The target was nitrate reductase from Pseudomonadota: MLKTTSRNAGKIEAVRQIKDWTRERFGLDDEVPVMVAEVACGLPGCPPIETIVTFWTAPETRHAFKAFKPATDVTVDDLPPSWMKNAIISDRDDLSCC

The starting antibody Fv, with heavy (HC) and light (LC) chains each numbered sequentially, was: VH: EVQLVESGGGLVQPGGSLRLSCSASGFTVNDNPMHWVRQVPGKGLVWISFTGPYGGDTAYADSVRGRFIISRDNAKNTLYLEMNNLRGEDTAVYYCARSGIDSDDWGQGTLVTVSS VL: DIQLTQSPDSLAVSLGERATINCKSSQSVYFEKLGKNMLNWYQQRPGQPPRLLIHWAKRRASGVPDRFSGSGFGTDFTLTITSLQAEDVAIYYCQQRLDRPYTFGQGTKLEIK

Co-folded model of the target and the binder:
């Protein structure tokens, strides 16, 4: 008997939800790709899993933000407010954990 | 109300220098991609320079690379174009512009004339 | 460099009629990470700076009337102006924003017949 863990099903749903929240928060069309990835952090005192959200609004304009928790724990209040959209523009992620 | 105002244009001899200013109001220059575009009177638009938000990427057209320097002063909310070693082909109206998703903002332009 | 070629160079159209302006790029301007074609259309009326009409090939900018529309994909793009009005007399430019230098087309002059 194969058991699908509720964590895997919950993660798929959580990622979809984060993408939907991100599109709504920042005024993105429904078809705009939003990338959501979990990244491991091994530093002491940091959560072991962080969630990174990335989307583009132009070839020169990459937006990114982090939530310091697994995707399944992310809530809509973890997203930056809409007026910060340009403040989260980055050429690359800061590789420092937490 | 968003507004961009260019200044610093004028008549200059070949080999001379000018610095153009673009004063912005209604938005923060540091938060936005900013461009310089020029237009020889009676001719088409030519992109010349770009600077990304928060000290991001900076780029130049080949015709001005090494001679022009784009910069910004966040305290004054102003974009600059330092133009060195000017040539006759640099004669144009210079526009500064902000790129947006649903709108662009352009200044009225400032004329630079390079002539003996 | 991505070159943009507009056609025609000029056209004259009667009031209330339709104008069509084409823009062809030397290579695709589609940006997969955004899912959009990085092609803008601008209007420049005499003595004025350019004004954005269409971005991402087909999305109308704020305050632009419905009579302006854009279409196309990859390398072939069209600006269509229906119900032409006197204030539409201008030069129209396409611009690609995929890759630097962010080149413009040569412009298309639109006049009322």
């Amino acid at each position: 008997m194969l058991k699908t863990t509720s964590r895997n099903a919950g993660k798929i749903e959580a990622v979809r939800q984060i993408k939907d929240w991100t599109r709504e928060r920042f005024g993105l069309d429904d078809e705009v790709p939003v990338m959501v990835a979990e990244v491991a952090c091994g530093l002491p005192g940091c959560p072991p899993i962080e969630t990174i959200v990335t989307f583009w609004t132009a070839p020169e304009t990459r937006h990114a933000f982090k939530a310091f928790k697994p995707a399944t724990d992310v809530t809509v209040d973890d997203l930056p407010p809409s007026w910060m959209k340009n403040a989260i523009i980055s050429d690359r992620d800061d590789l420092s954990c937490c | 109300e968003v507004q961009l105002v260019e200044s610093g244009g004028g008549l200059v001899q070949p080999g001379g220098s000018l610095r153009l200013s673009c004063s912005a109001s209604g938005f923060t220059v540091n938060d936005n991609p900013m461009h310089w575009v020029r237009q020889v009177p009676g001719k088409g638009l030519v992109w010349i320079s770009f600077t990304g938000p928060y000290g991001g990427d900076t780029a130049y057209a080949d015709s001005v690379r090494g001679r022009f320097i784009i910069s910004r002063d966040n305290a004054k909310n102003t974009l600059y174009l330092e133009m060195n070693n000017l040539r006759g082909e640099d004669t144009a109206v210079y526009y500064c512009a902000r790129s947006g998703i649903d709108s662009d903002d352009w200044g009225q332009g400032t004329l630079v004339t390079v002539s003996s | 460099d991505i070159q943009l070629t507009q056609s025609p160079d000029s056209l004259a159209v009667s009031l209330g009629e339709r104008a069509t302006i084409n823009c062809k790029s030397s290579q695709s301007v589609y940006f997969e990470k955004l899912g959009k074609n990085m092609l803008n259309w601008y209007q420049q009326r005499p003595g004025q700076p350019p004004r954005l009409l269409i971005h991402w090939a087909k999305r109308r900018a704020s305050g632009v009337p419905d009579r302006f529309s854009g279409s196309g994909f990859g390398t072939d793009f069209t600006l269509t102006i229906t119900s032409l009005q006197a204030e539409d007399v201008a030069i129209y430019y396409c611009q690609q924003r995929l890759d630097r230098p962010y080149t413009f087309g040569q412009g298309t002059k639109l006049e009322i017949k």

All structures and effects on binding were computed, and none was tested by experiment.

The first mutant changed HC Ile101 to Tyr in CDR-H3, where the isoleucine only grazed target Lys85. The predicted interaction benefited, and this became the current lead. The tyrosine lay against target Leu28 and Thr57 and hydrogen-bonded to the Asp29 backbone, suggesting that a long ring with a polar tip suited this site.

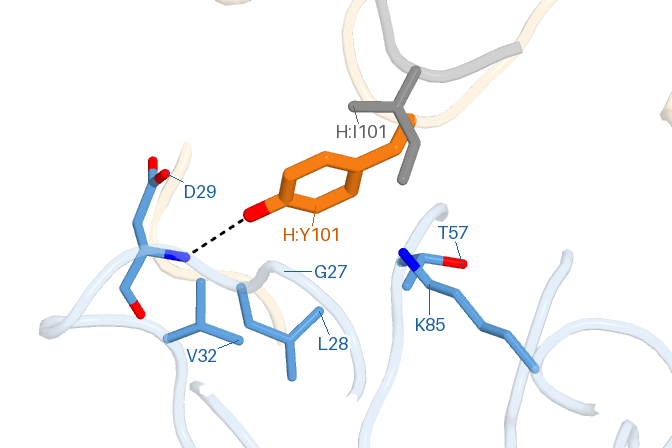
HC Ile101 (gray) to Tyr (orange), with target Leu28, Asp29, Thr57 and Lys85 (blue). The close-ups each come from a single predicted structure, whose polar contacts are dashed; some don't hold up in repeat predictions, and the text doesn't count them.

Next, HC Gly52 to Leu was paired with LC Arg59 to Lys. The glycine had no lasting contact, while the arginine formed a salt bridge with target Asp29. Relative to the current lead, the pair seemed to favor complex formation in the model, and both were kept. Leucine met target Glu60, lysine preserved the bridge, and LC Arg97 gained a bridge to Glu60, although LC Lys36 lost its own to Asp29. Better engagement of Glu60 may explain the gain.

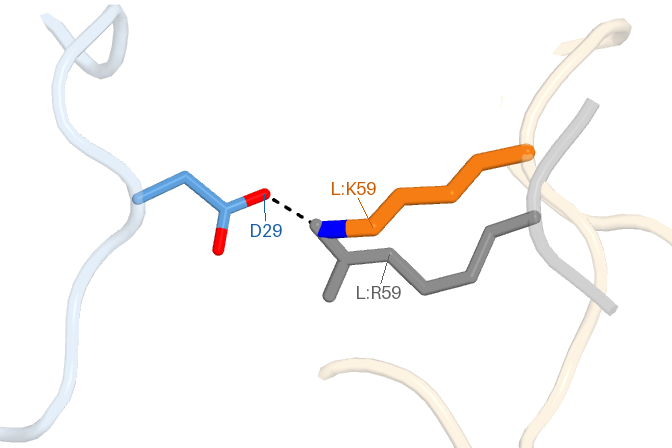
LC Arg59 to Lys, with target Asp29.

HC Ser103 to Phe altered a residue with no steady partner, and LC Leu34 to Met one resting on target Val32. Together they were predicted to make the binder more potent, and both joined the current lead. The flexible methionine lay along target Trp56, Thr57 and Ala58, and LC Trp56 settled against target Asp29 and Val32. This packing probably helped, though the phenylalanine, which stayed off the target, could have acted indirectly.

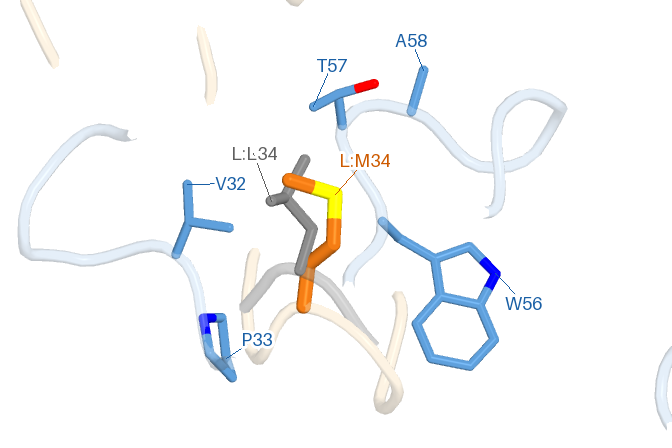
LC Leu34 to Met, with target Val32, Trp56, Thr57 and Ala58.

Another mutant changed HC Asp31, Phe50 and Asp57 each to Tyr. Asp31 had bonded through its backbone to target Asn86, Phe50 touched target Glu60, and Asp57 sat near the like-charged target Asp91. With these substitutions, the antibody was expected to bind far worse, so they were dropped. The charge clash disappeared and positions 31 and 50 kept their contacts, but HC Leu52 left Glu60. That modest change hardly explained so large a loss.

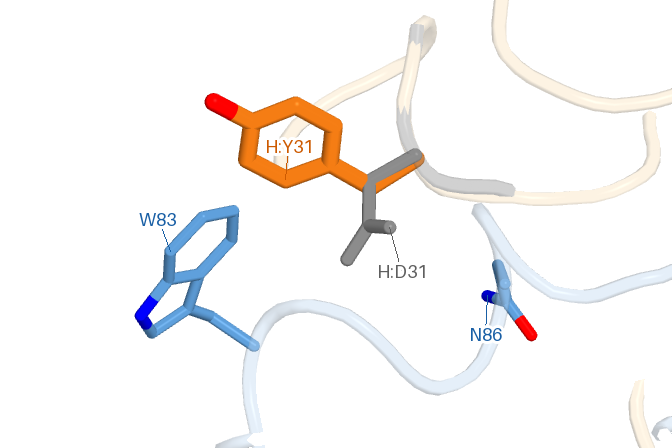
HC Asp31 to Tyr, with target Trp83 and Asn86.

HC Tyr101 to His and LC Trp56 to Gln replaced the rings covering target Asp29 and Val32. In the model, this mutant engaged the target less strongly than the current lead did. Both new residues merely brushed the surface, and the bond to the Asp29 backbone vanished. The smaller side chains probably could not fill the site.

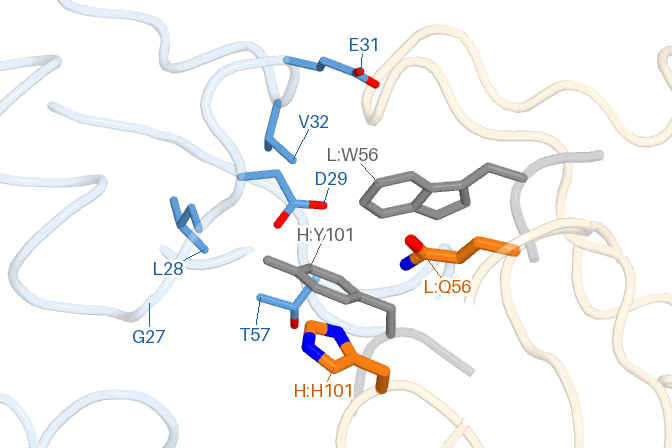
HC Tyr101 to His and LC Trp56 to Gln, with target Asp29, Val32 and Thr57.

HC Pro33 to Gln came with HC Asp102 to Gly and LC Asp99 to Ser. The proline had skimmed target Thr61 and Asn86, and neither aspartate had a stable contact. The computed interaction benefited, and all three were carried forward. Glutamine packed against target Glu60 and hydrogen-bonded to it, while HC Leu52 drew away. Either the new bond or the removal of negative charge near an acidic target could have been responsible.

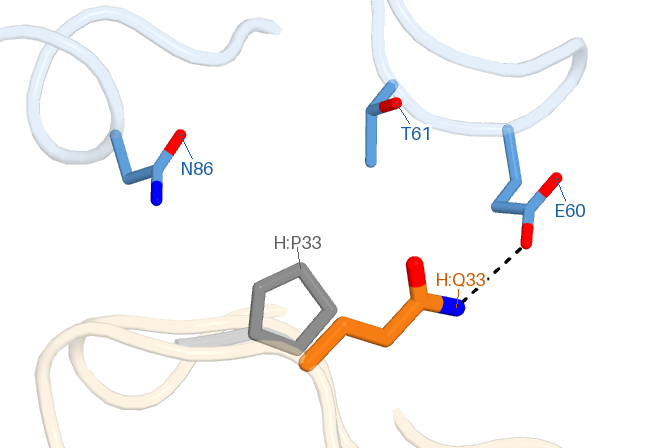
HC Pro33 to Gln, with target Glu60, Thr61 and Asn86.

LC Met34 to Tyr and LC Trp56 to Ala followed. Methionine had contacted target residues Trp56 to Ala58, and tryptophan target Asp29 and Val32. The pair seemed to disfavor modeled complex formation and was set aside. The new tyrosine reached target Val32 and Thr57, but alanine held nothing, and HC Tyr101 lost its grip on Asp29 and Val32. The tryptophan may therefore have been bracing Tyr101.

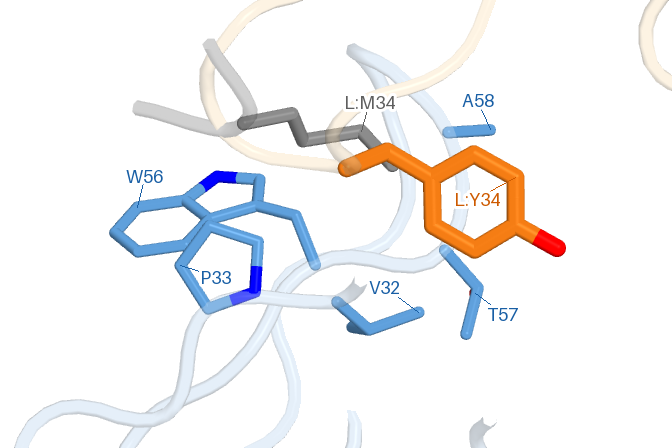
LC Met34 to Tyr, with target Val32, Trp56, Thr57 and Ala58.

HC Tyr101 to Met was combined with the reversion LC Lys59 to Arg. Tyrosine had bonded to the target Asp29 backbone, and lysine by now bridged target Asp29 and Glu31. The prediction was a less potent binder than the current lead. Methionine found no steady contact and arginine bridged only Asp29, so either substitution could have been costly.

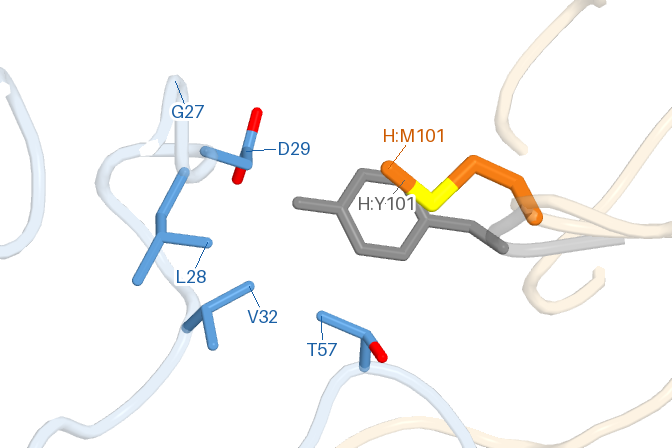
HC Tyr101 to Met, with target Asp29, Val32 and Thr57.

HC Tyr54 to Trp enlarged a CDR-H2 ring that lay on target Asn86 and Ala87. With this substitution, the antibody was expected to bind about equally well, and the current lead stayed. Tryptophan kept those contacts and added target Trp83. Apparently either aromatic ring served this helical patch, and extra contact did not guarantee a gain.

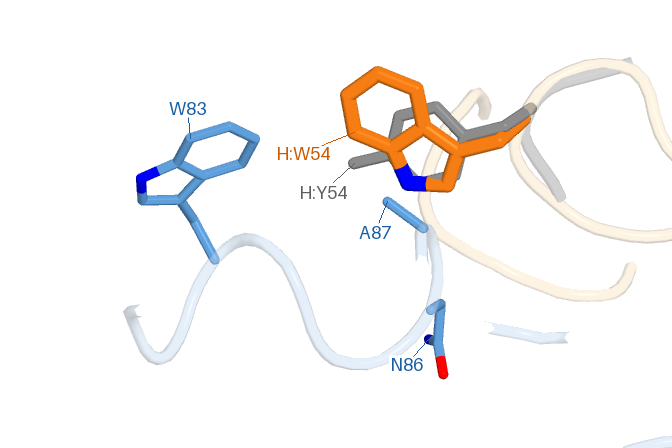
HC Tyr54 to Trp, with target Trp83, Asn86 and Ala87.

HC Tyr54 to Met, HC Tyr101 to Asn and LC Arg97 to His replaced residues that respectively held target Asn86 and Ala87, the Asp29 patch, and Glu60. The modeled mutant engaged the target far less strongly than the current lead did. Methionine retained only Asn86, asparagine had no steady partner, and Glu60 lost both its salt bridge and its bond to HC Gln33. Weakening several regions at once likely explained the size of the drop.

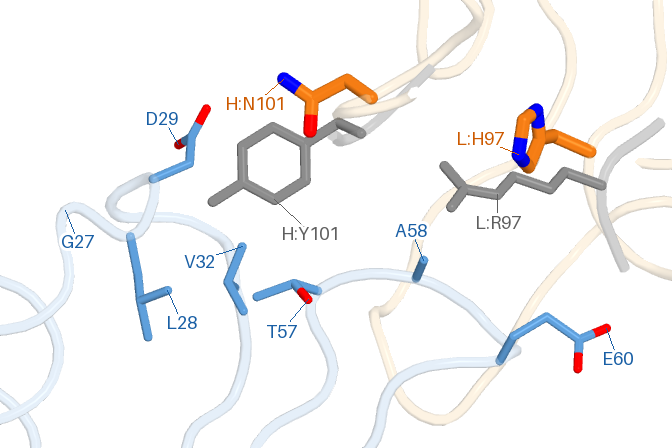
HC Tyr101 to Asn and LC Arg97 to His, with target Asp29, Val32, Thr57 and Glu60.

The next mutant combined HC Asp31 to Arg, Leu52 to Ile and Tyr101 to Asp. The old residues had, in turn, bonded to target Asn86, grazed Glu60 and Thr61, and covered Asp29, Val32 and Thr57. The predicted interaction suffered greatly. The Asn86 bond survived, but the new aspartate made no lasting contact, and LC Lys36 took over the Asp29 bridge from LC Lys59. A short acid plausibly both sacrificed packing and repelled this acidic loop.

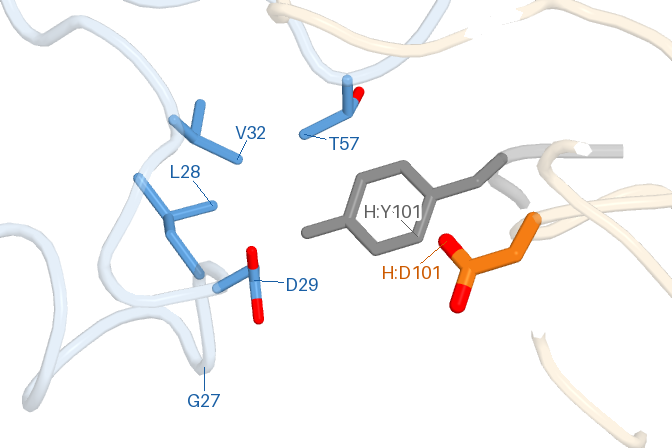
HC Tyr101 to Asp, with target Asp29, Val32 and Thr57.

HC Asp31 to Asn, LC Met38 to Ile and LC Lys59 to His changed the respective partners of target Asn86, Pro59, and the Asp29 and Glu31 pair. In the model, they seemed to disfavor complex formation strongly. Asparagine and isoleucine preserved their contacts, but histidine formed no salt bridge, and HC Tyr101 lost its hydrogen bond. Being shorter and mostly neutral, histidine was probably a poor stand-in for lysine, though its effect was not isolated.

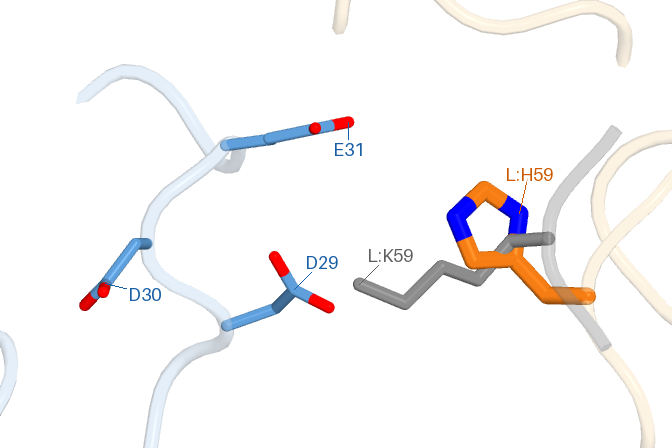
LC Lys59 to His, with target Asp29, Asp30 and Glu31.

HC Asp31 to Tyr was then tried alone, at the CDR-H1 position whose backbone bonded to target Asn86. It was predicted to render the binder less potent than the current lead. That bond persisted, and HC Tyr54 even gained one to the target Trp83 backbone, so the contacts did not explain the loss.

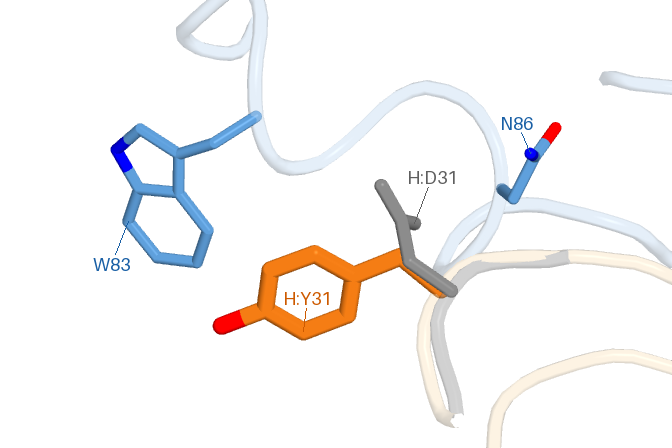
HC Asp31 to Tyr, with target Trp83 and Asn86.

HC Gln33 to Tyr replaced a hydrogen-bond partner of target Glu60, while LC Lys33 to Ile replaced a residue lying on target Trp56. With both made, binding was expected to be far worse. Isoleucine kept its contact. Tyrosine reached target Thr61, Asn86 and Ile89 and bonded to His63, but neither it nor HC Phe50 held Glu60. The new contacts apparently could not compensate for releasing that glutamate.

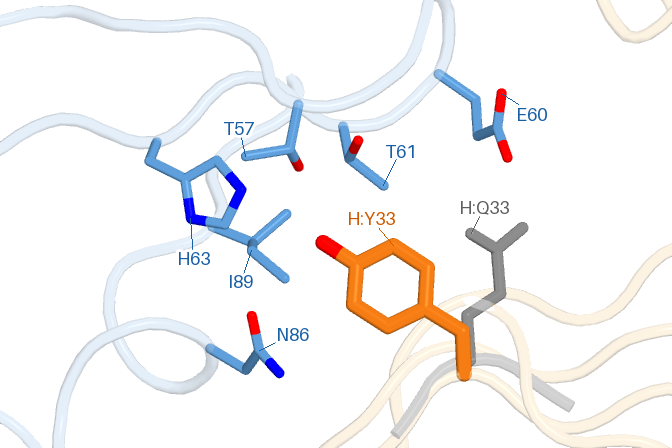
HC Gln33 to Tyr, with target Glu60, Thr61, His63, Asn86 and Ile89.

LC Trp56 to Tyr exchanged the CDR-L2 ring over target Asp29 and Val32 for another aromatic. This mutant was computed to engage the target less strongly than the current lead did. The new ring only skimmed target Thr57, and HC Tyr101 again lost Asp29 and Val32, supporting the idea that tryptophan's bulk held it in place.

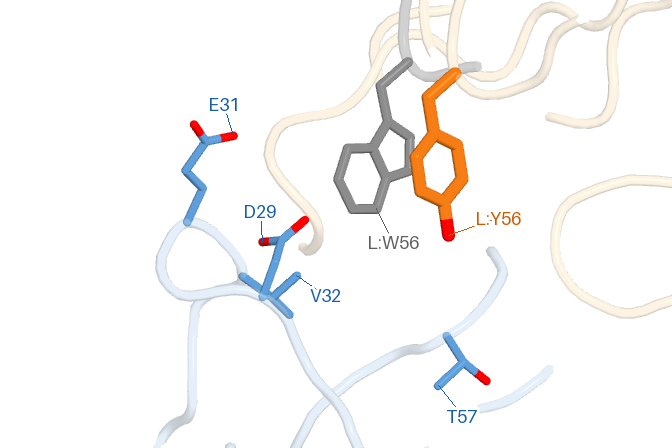
LC Trp56 to Tyr, with target Asp29, Val32 and Thr57.

LC Phe31 to Glu accompanied LC Tyr102 to Met. Phenylalanine had rested on target Trp56 and Pro59, and tyrosine had hydrogen-bonded to target Glu60. The predicted interaction suffered badly. Both replacements made only glancing contact, probably because glutamate suited a nonpolar patch poorly and methionine lacked a hydroxyl to offer Glu60.

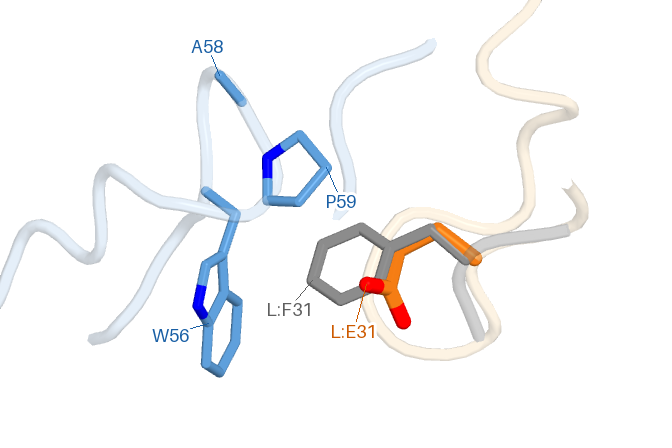
LC Phe31 to Glu, with target Trp56, Ala58 and Pro59.

The best design was thus the sixth mutant, predicted to bind far better than the start. It had acquired HC Gln33, Leu52, Tyr101, Gly102 and Phe103, and LC Met34, Lys59 and Ser99: VH: EVQLVESGGGLVQPGGSLRLSCSASGFTVNDNQMHWVRQVPGKGLVWISFTLPYGGDTAYADSVRGRFIISRDNAKNTLYLEMNNLRGEDTAVYYCARSGYGFDDWGQGTLVTVSS VL: DIQLTQSPDSLAVSLGERATINCKSSQSVYFEKMGKNMLNWYQQRPGQPPRLLIHWAKKRASGVPDRFSGSGFGTDFTLTITSLQAEDVAIYYCQQRLSRPYTFGQGTKLEIK

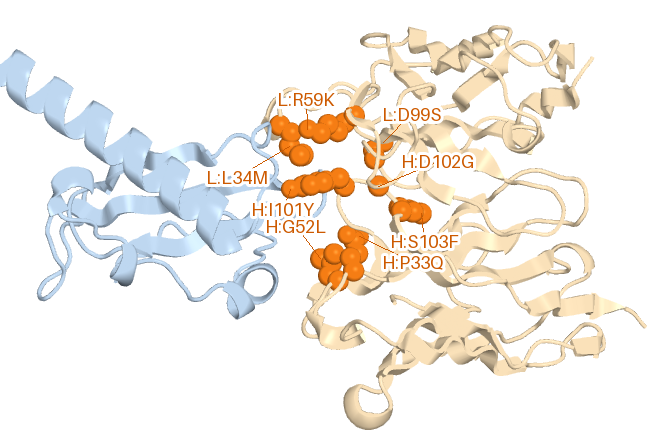
The final complex, with the target pale blue, the binder pale orange and the substituted side chains as orange spheres.

Overall, the predictions favored a binder that held two acidic target loops. Around target Asp29, Glu31 and Val32, they favored large aromatics at HC Tyr101 and LC Trp56, with a positive charge at LC Lys59. Target Glu60 was best served by hydrogen-bond donors at HC Gln33 and LC Tyr102 and a cation at LC Arg97. Nonpolar LC Phe31 and Met34 covered the target stretch from Trp56 to Pro59, and either Tyr or Trp at HC position 54 suited target Asn86 and Ala87. The predictions argued against shrinking the rings over Asp29, putting acids in place of interface aromatics, changing HC Asp31 to Tyr, or trading the bonds to Glu60 for packing elsewhere.